The starting design was an antibody Fv that sat on a largely helical surface of a DUF222 domain-containing protein from Streptomycetaceae.

Target: MNLTEALDKAVAALKAPLEPTDREQGWTDDLRREIQEEISVHRSALRRHGPWLASYVRPRLGEWMAREGVQPGRLHAVVMDAQTRLADARA

Starting design: VH: EVQLVQSGAEVKKPGSSVKVSCKASGGIFILHEISWVRQAPGQGLEWMGGIRPVLDRINYAQKFQGRVTITADESTSTAYMELSSLRSEDTAVYYCARPGTIFSGEGTSWGQGTLVTVSS VL: NFMLTQPHSVSESPGKTVTISCTRSSGDIDDYRVYWYQQRPGSAPTTVIYRYKYRASGVPDRFSGSIDSSSNSASLTISGLKTEDEADYYCQSNDSDIGVAVFGGGTKLTVL

This is the structural model for those sequences.
Amino acid sequence: MNLTEALDKAVAALKAPLEPTDREQGWTDDLRREIQEEISVHRSALRRHGPWLASYVRPRLGEWMAREGVQPGRLHAVVMDAQTRLADARA
Amino acid sequence: EVQLVQSGAEVKKPGSSVKVSCKASGGIFILHEISWVRQAPGQGLEWMGGIRPVLDRINYAQKFQGRVTITADESTSTAYMELSSLRSEDTAVYYCARPGTIFSGEGTSWGQGTLVTVSS
Amino acid sequence: NFMLTQPHSVSESPGKTVTISCTRSSGDIDDYRVYWYQQRPGSAPTTVIYRYKYRASGVPDRFSGSIDSSSNSASLTISGLKTEDEADYYCQSNDSDIGVAVFGGGTKLTVL
């Protein structure tokens, strides 16, 4: 799965309604929309300006989810995959 | 460090319009969210609206819907706020601001403010 | 739409601690971003706290932010008060469902 596909997957997962298990893992509607928007910003920037913009991103999504009390699980894994691929694209 | 430099003070008559500019330097402009906030003399801060250019998204406070237009010019890294049908109560300092993002871990950058005086 | 309510003014002596509250009228405050700004007379605001508890760069550690879900409020706490802390303080929060932000009415801090 390439970077674009990973970002699309993450945006799609975060746009879908939260499942009961997502809420048990600490997700709220505001948090998923906020993280979805930030991923969408990077996705749109990559589409408009190419992968060089990834070098300006310091993806701290994992740290942010931890600060909000989000536990490992479905949405956490999808977001962490997107962050990892954004970090790799910077190299 | 993002720096925001605004256009100069203006004196306007009631019923006219004003367009305030906000030029950003530092960072990457298309990734910014730019908000507009005003402060009437002796009053508090009032959010007017904001723009996120890379998403083509613009939001306005309900109070200003229909009178305010926020735009951005990527080529000059400049955001604009135009307020129409000016009244004396629109006399205020107008600020642009770039809120921090979850990626930056930093606070909001503020422009220096633009005094708009509406007088007959 | 929602409102943020702050006390109009607070005062305290140098070296003491003050807390400024910010109560959200609807929607759970811990579901939304909260910012705290300082504004000295004649100056643009500057950020003190972002995302309810994180200090902006250069802000002394005697400034702290917190959330109290039971009262639906955020608080800015300033310990070891200095005369230079005398300023207006504003909280800001958002409604990300409709993409709007709201400021509290502001609190004038006087250091006696």

Residues are numbered sequentially along each chain, with the antibody's labelled heavy or light. The heavy chain's CDR-H2 loop lay along the target helix from Glu37 to Arg48, while CDR-H1 reached target Leu53 and Tyr56 and CDR-H3 reached target Trp64. The light chain faced target Asp30, Arg33 and Glu34. All structures were predicted, and each outcome came from comparing modelled interfaces, not from measurement.

The first variant, light Tyr32→Leu, replaced a CDR-L1 ring that only grazed target Asp30. Predicted affinity was about the same, and the starting design was retained. Leucine packed against target Asp30, Leu31 and Glu34, but light Asp30 and Asp31 now lay near target Asp30, so repulsion may have offset the added packing.

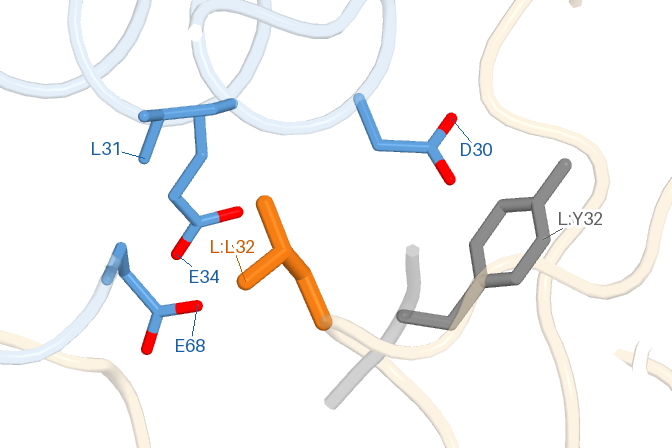
Light Tyr32→Leu, with the old side chain in gray, the new one in orange, and target Asp30, Leu31, Glu34 and Glu68 in blue. In every panel, a dashed line is a polar contact in that particular model; the description keeps to bonds found in a majority of the models.

Heavy Ile102→Lys put a charge on a CDR-H3 residue that rested against target Trp64. It left predicted affinity essentially unchanged and was not kept. Lysine touched both Trp64 and Glu34 of the target, its long hydrocarbon stem probably standing in for isoleucine.

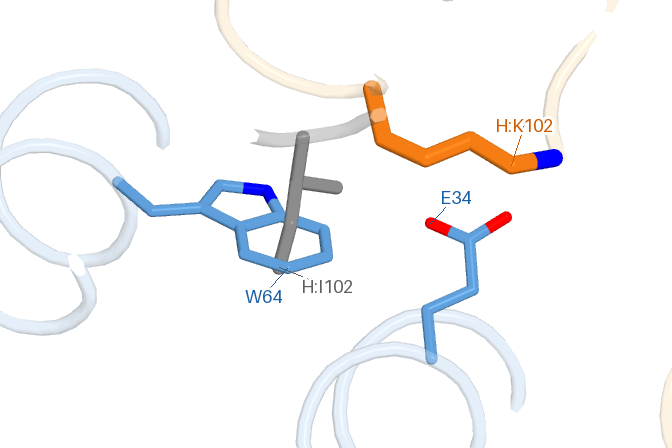
Heavy Ile102→Lys near target Glu34 and Trp64, with the old binder superimposed on the new pose.

In CDR-H2, heavy Leu55→Lys altered a residue lying across target Glu37, Ser40 and Val41. Predicted affinity held level, so leucine stayed. Lysine preserved the packing on Ser40 and Val41, hydrogen-bonded to Ser40 and formed a salt bridge with Glu37. These bonds may only have repaid the cost of removing water from its charge.

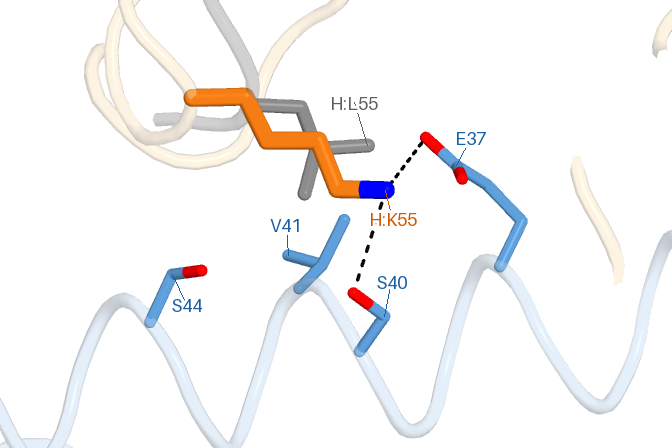
Heavy Leu55→Lys beside target Glu37, Ser40, Val41 and Ser44.

Light Ser96→Tyr enlarged a CDR-L3 residue that hydrogen-bonded to target Asp30. Predicted affinity was higher, and this variant became the best design so far. Tyrosine packed against target Asp30, Arg33 and Glu34 and hydrogen-bonded to Glu34, while heavy Glu74 gained a salt bridge with target Arg48. The ring probably helped by covering surface beyond serine's reach.

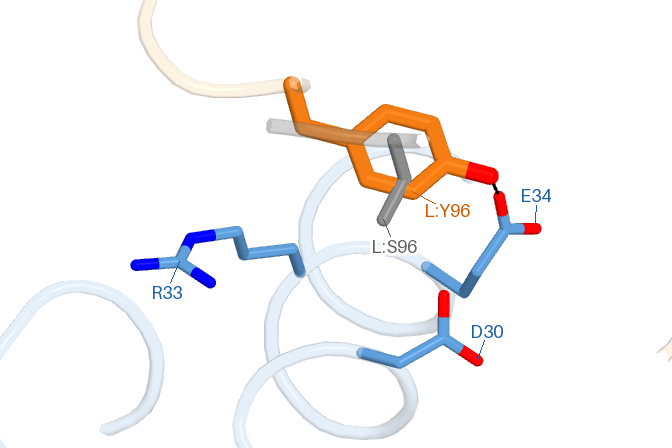
Light Ser96→Tyr with target Asp30, Arg33 and Glu34.

On that background, light Tyr32→Phe removed the hydroxyl from the ring that brushed target Asp30. Predicted affinity hardly moved, and tyrosine was retained. Phenylalanine made the same marginal contact, suggesting that the hydroxyl contributed little at this stage.

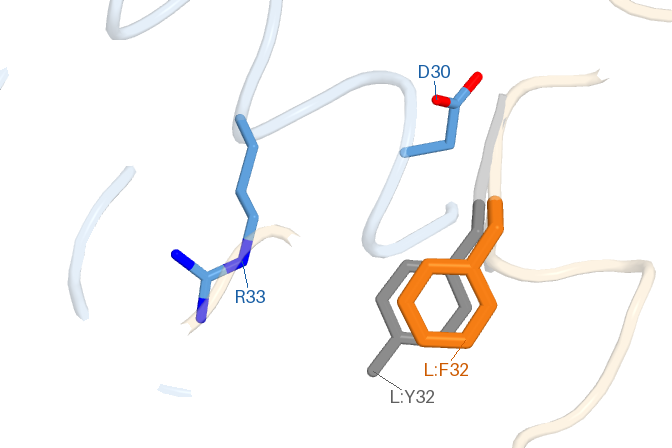
Light Tyr32→Phe near target Asp30 and Arg33.

Heavy Arg57→His changed a CDR-H2 residue that formed a salt bridge with target Glu37. The variant had lower predicted affinity and was set aside. Histidine found no stable partner, heavy Leu55 lost contact with target Glu37, and light Asp31 lost a salt bridge with target Arg23. Being shorter and mostly neutral, histidine was probably unable to replace arginine's ion pair.

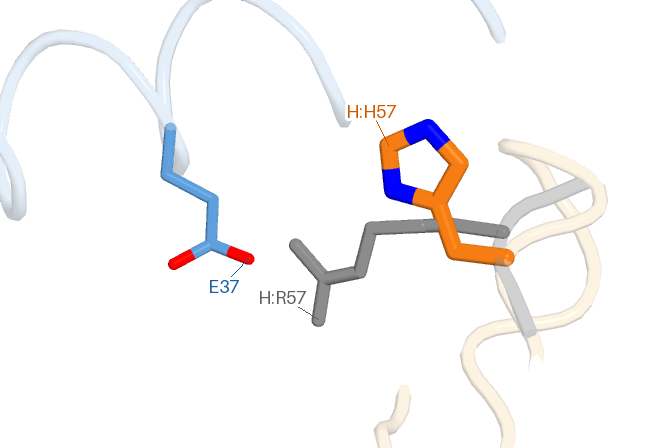
Heavy Arg57→His opposite target Glu37.

Heavy Arg57→Tyr exchanged the same partner of target Glu37 for a larger ring than histidine's. Predicted affinity was far lower, so arginine stayed. The complex could not be modelled with confidence, leaving the loss of positive charge a plausible but unconfirmed cause.

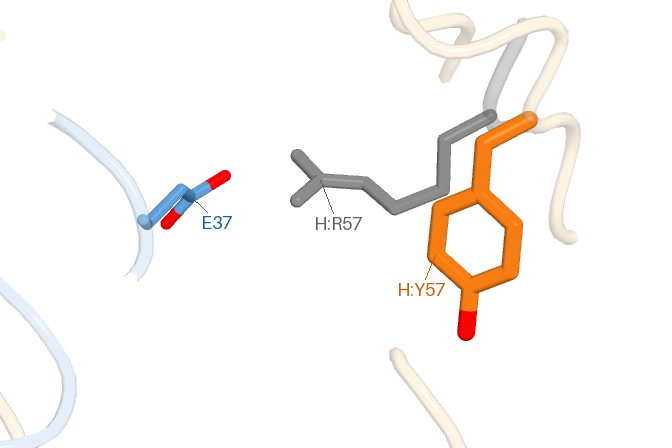
Heavy Arg57→Tyr with target Glu37.

Light Tyr96→His replaced the ring covering target Asp30, Arg33 and Glu34. Predicted affinity was similar to that of the best design so far, which kept its tyrosine. Histidine packed only against Arg33. The contacts did not fully explain this tolerance, though a ring against that arginine may have supplied much of the benefit.

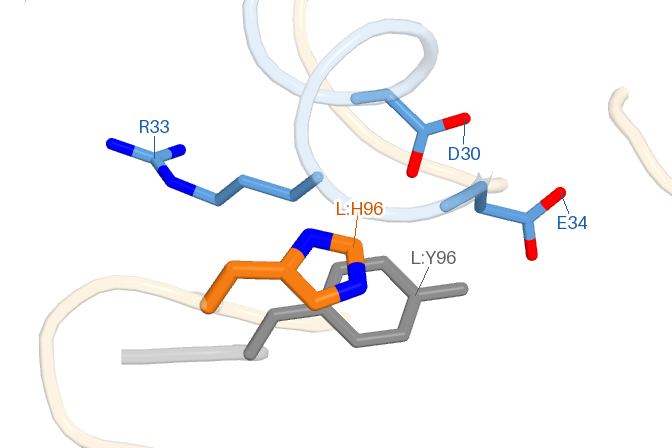
Light Tyr96→His beside target Asp30, Arg33 and Glu34.

Heavy Val54→Ile added one carbon to a CDR-H2 residue that packed against target Val41, Ser44 and Ala45 and hydrogen-bonded through its backbone to target Arg48. The result was higher predicted affinity, and the mutation was carried forward. Isoleucine had the same partners, although heavy Arg52 lost its packing on target Val41 and heavy Glu74 its salt bridge with Arg48. No new contact explained the gain, but the larger side chain may have filled the space more snugly.

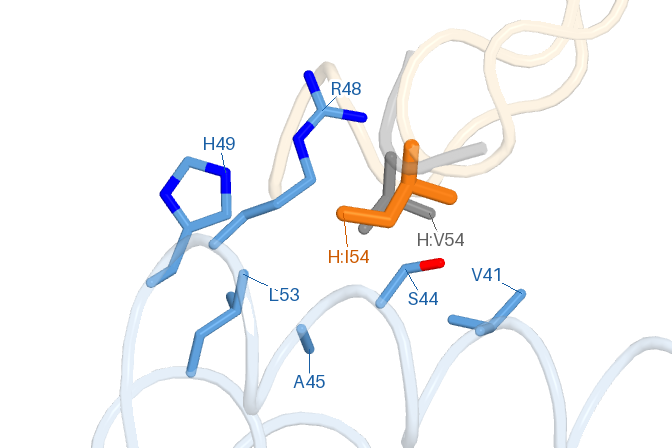
Heavy Val54→Ile among target Val41, Ser44, Ala45 and Arg48.

In CDR-L1, light Arg33→Asn replaced a residue with salt bridges to target Asp30 and Glu34 and a backbone hydrogen bond to Asp30. Predicted affinity was far higher, making this the best design so far. Asparagine kept the backbone bond and hydrogen-bonded to Glu34. Light Tyr32 now packed against target Asp30 and light Tyr96 engaged target Glu34, although light Arg51 lost a salt bridge with Asp30. The compact amide probably let neighbouring rings settle closer, outweighing the lost ion pairs.

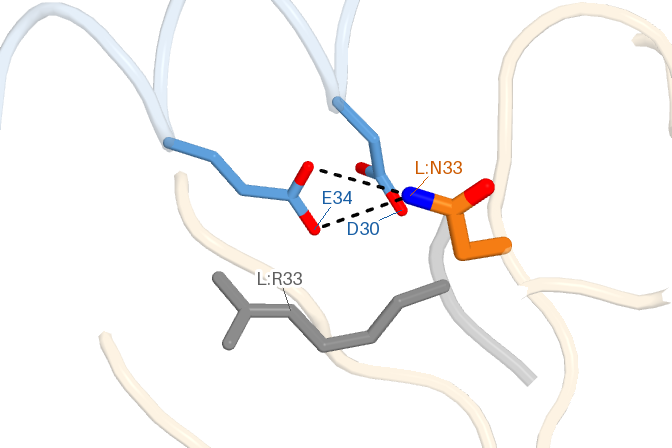
Light Arg33→Asn facing target Asp30 and Glu34.

Light Tyr32→Asn then removed the ring that had come to rest on target Asp30. With far lower predicted affinity, the variant was discarded. Asparagine touched target Glu68 instead, and heavy Ile30 gained contact with target Leu53, hinting at a shifted pose. Since leucine and phenylalanine had been tolerated in earlier backgrounds, the position seemed to need nonpolar bulk.

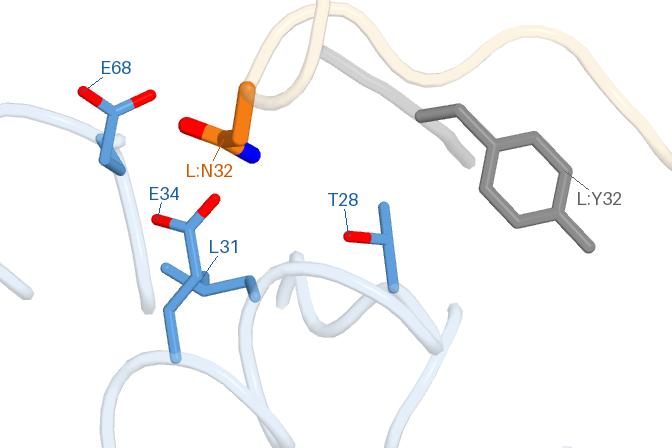
Light Tyr32→Asn with target Thr28, Leu31, Glu34 and Glu68, the old binder overlaid on the new pose.

Light Asp97→Glu lengthened the CDR-L3 acid paired with target Arg33. No appreciable change in predicted affinity followed, and aspartate remained. The salt bridge persisted, suggesting that either length could deliver the charge.

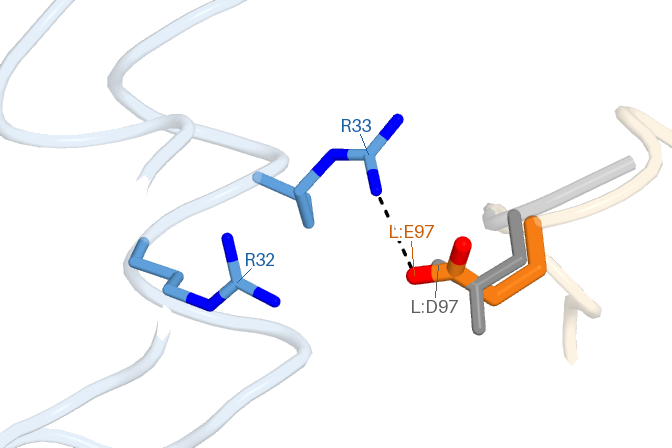
Light Asp97→Glu near target Arg32 and Arg33.

Heavy Phe103→Tyr added a hydroxyl to the CDR-H3 ring lying against target Arg60, Glu63 and Trp64. Predicted affinity was about equal, and the mutation was not adopted. Tyrosine packed only against Arg60, but light Tyr54 gained packing on target Glu68, which may have compensated.

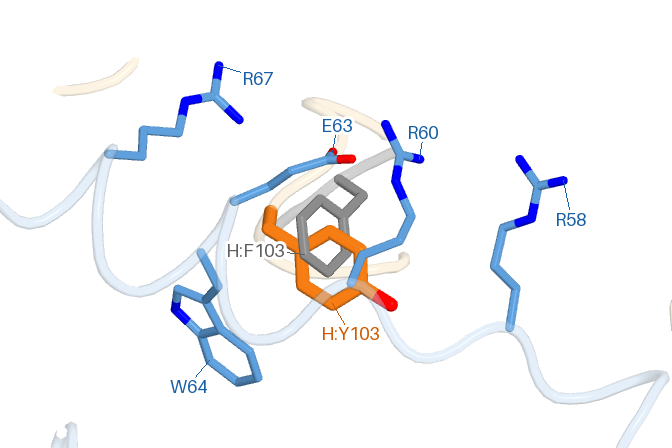
Heavy Phe103→Tyr among target Arg60, Glu63, Trp64 and Arg67.

Light Asn33→Ser shortened the side chain that hydrogen-bonded to target Glu34. Predicted affinity came out lower, so asparagine was kept. Serine bonded only to target Asp30, and light Arg51 traded its salt bridge with target Glu34 for one with Asp30. Light Tyr32 and heavy Phe103 also lost packing. Serine was probably too short to reach Glu34 and hold this arrangement together.

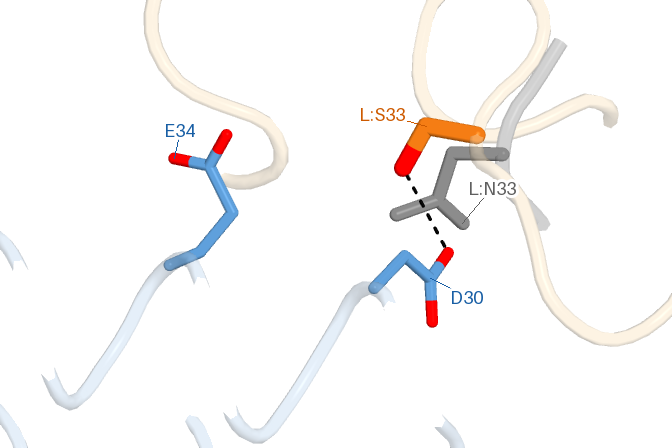
Light Asn33→Ser with target Asp30 and Glu34.

Heavy Ile54→Asp placed an acid where isoleucine touched target Val41 and Ser44. This gave far lower predicted affinity and was rejected. No reliable pose emerged, so the new contacts were unknown, but burying a charge at a site that suited valine and isoleucine was likely to be costly.

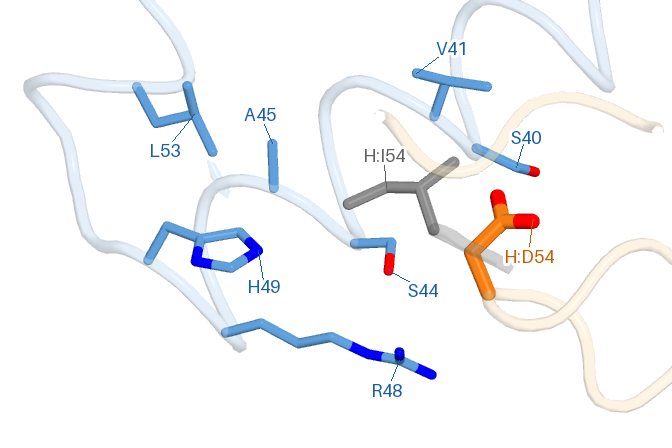
Heavy Ile54→Asp with target Val41, Ser44, Ala45 and Arg48.

Heavy Arg57→Tyr was tried again in the best design so far, where arginine still paired with target Glu37. Predicted affinity was once more far lower, and arginine remained. Tyrosine made no lasting contact, and heavy Leu55 lost its packing on Glu37. Together with the histidine variant, this suggested a need for a long, positively charged side chain.

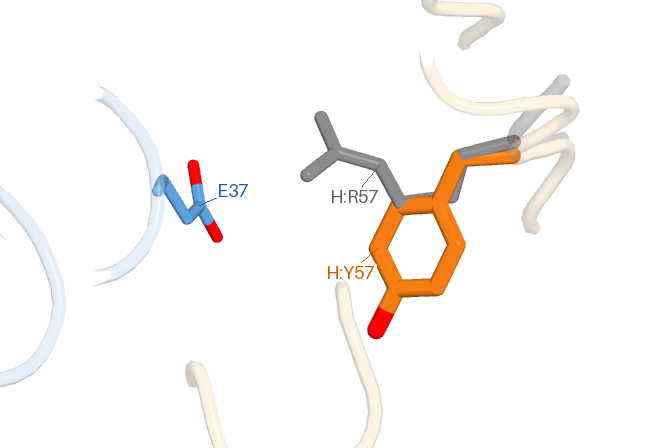
Heavy Arg57→Tyr opposite target Glu37.

Heavy Leu55→Tyr introduced a ring where leucine spanned target Glu37, Ser40 and Val41. The variant was dropped because its predicted affinity was far lower. Tyrosine hydrogen-bonded to Glu37 and packed against target Ser40, Val41 and Ser44, but heavy Asp56 lost its salt bridge with target Arg48. As flexible lysine had been tolerated earlier, the rigid ring may have displaced the loop despite making good contacts of its own.

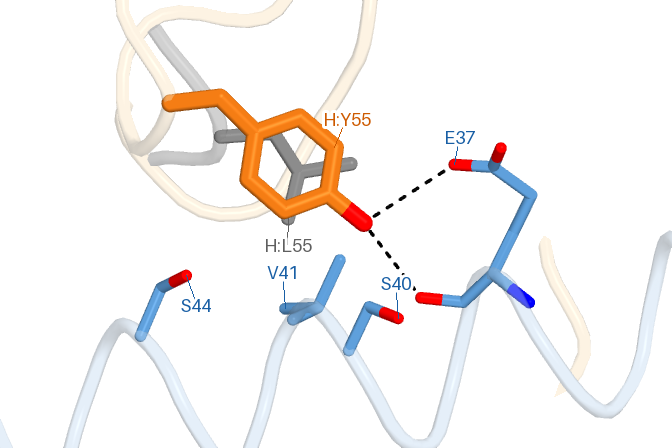
Heavy Leu55→Tyr beside target Glu37, Ser40, Val41 and Ser44.

Light Asn33→Asp turned the amide bonded to target Glu34 into an acid of similar shape. Predicted affinity was lower, and asparagine stayed. The backbone bond to target Asp30 survived, but the bond to Glu34 was lost, and the new charge was probably repelled by both nearby target acids.

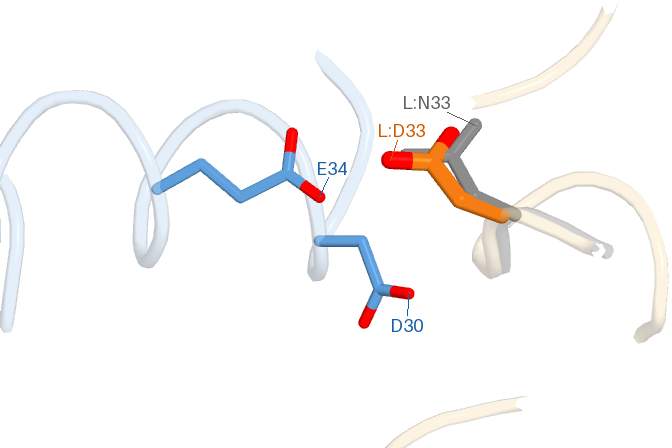
Light Asn33→Asp facing target Asp30 and Glu34.

The best design overall combined light Ser96→Tyr, heavy Val54→Ile and light Arg33→Asn. Its predicted affinity was far higher than that of the starting design, and its interface was modelled with confidence.

Final design: VH: EVQLVQSGAEVKKPGSSVKVSCKASGGIFILHEISWVRQAPGQGLEWMGGIRPILDRINYAQKFQGRVTITADESTSTAYMELSSLRSEDTAVYYCARPGTIFSGEGTSWGQGTLVTVSS VL: NFMLTQPHSVSESPGKTVTISCTRSSGDIDDYNVYWYQQRPGSAPTTVIYRYKYRASGVPDRFSGSIDSSSNSASLTISGLKTEDEADYYCQSNDYDIGVAVFGGGTKLTVL

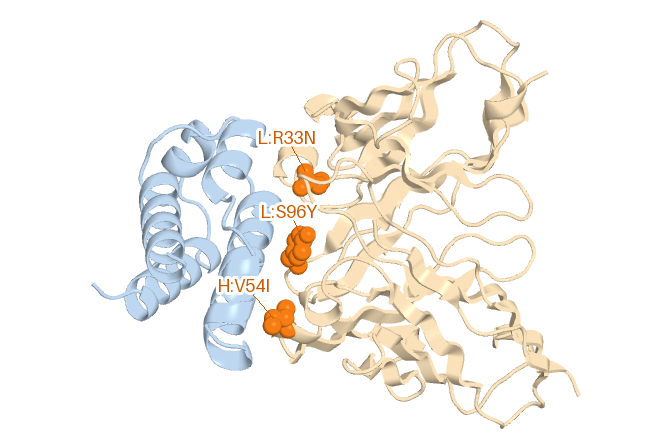
The final complex, with the target in pale blue, the binder in pale orange and side chains that differ from the start as orange spheres.

On this target, the predictions favored a CDR-H2 with an aliphatic centre and charged flanks. Isoleucine at heavy 54 and leucine at heavy 55 covered target Val41, with lysine also tolerated at 55. Heavy Arg57 paired with target Glu37 and accepted neither replacement tried. Heavy Arg52 and Asp56 made further salt bridges but were not varied. In CDR-H3, heavy 102 and 103 packed around target Trp64 and Arg60, and each tolerated another large side chain.

Near target Asp30 and Glu34, the predictions favored fit over simple charge pairing: a neutral asparagine at light 33, a bulky residue at light 32 and a ring at light 96, with either acid at light 97 to meet target Arg33. They disfavored aspartate at heavy 54, tyrosine at heavy 55, rings at heavy 57, asparagine at light 32, and arginine, serine or aspartate at light 33.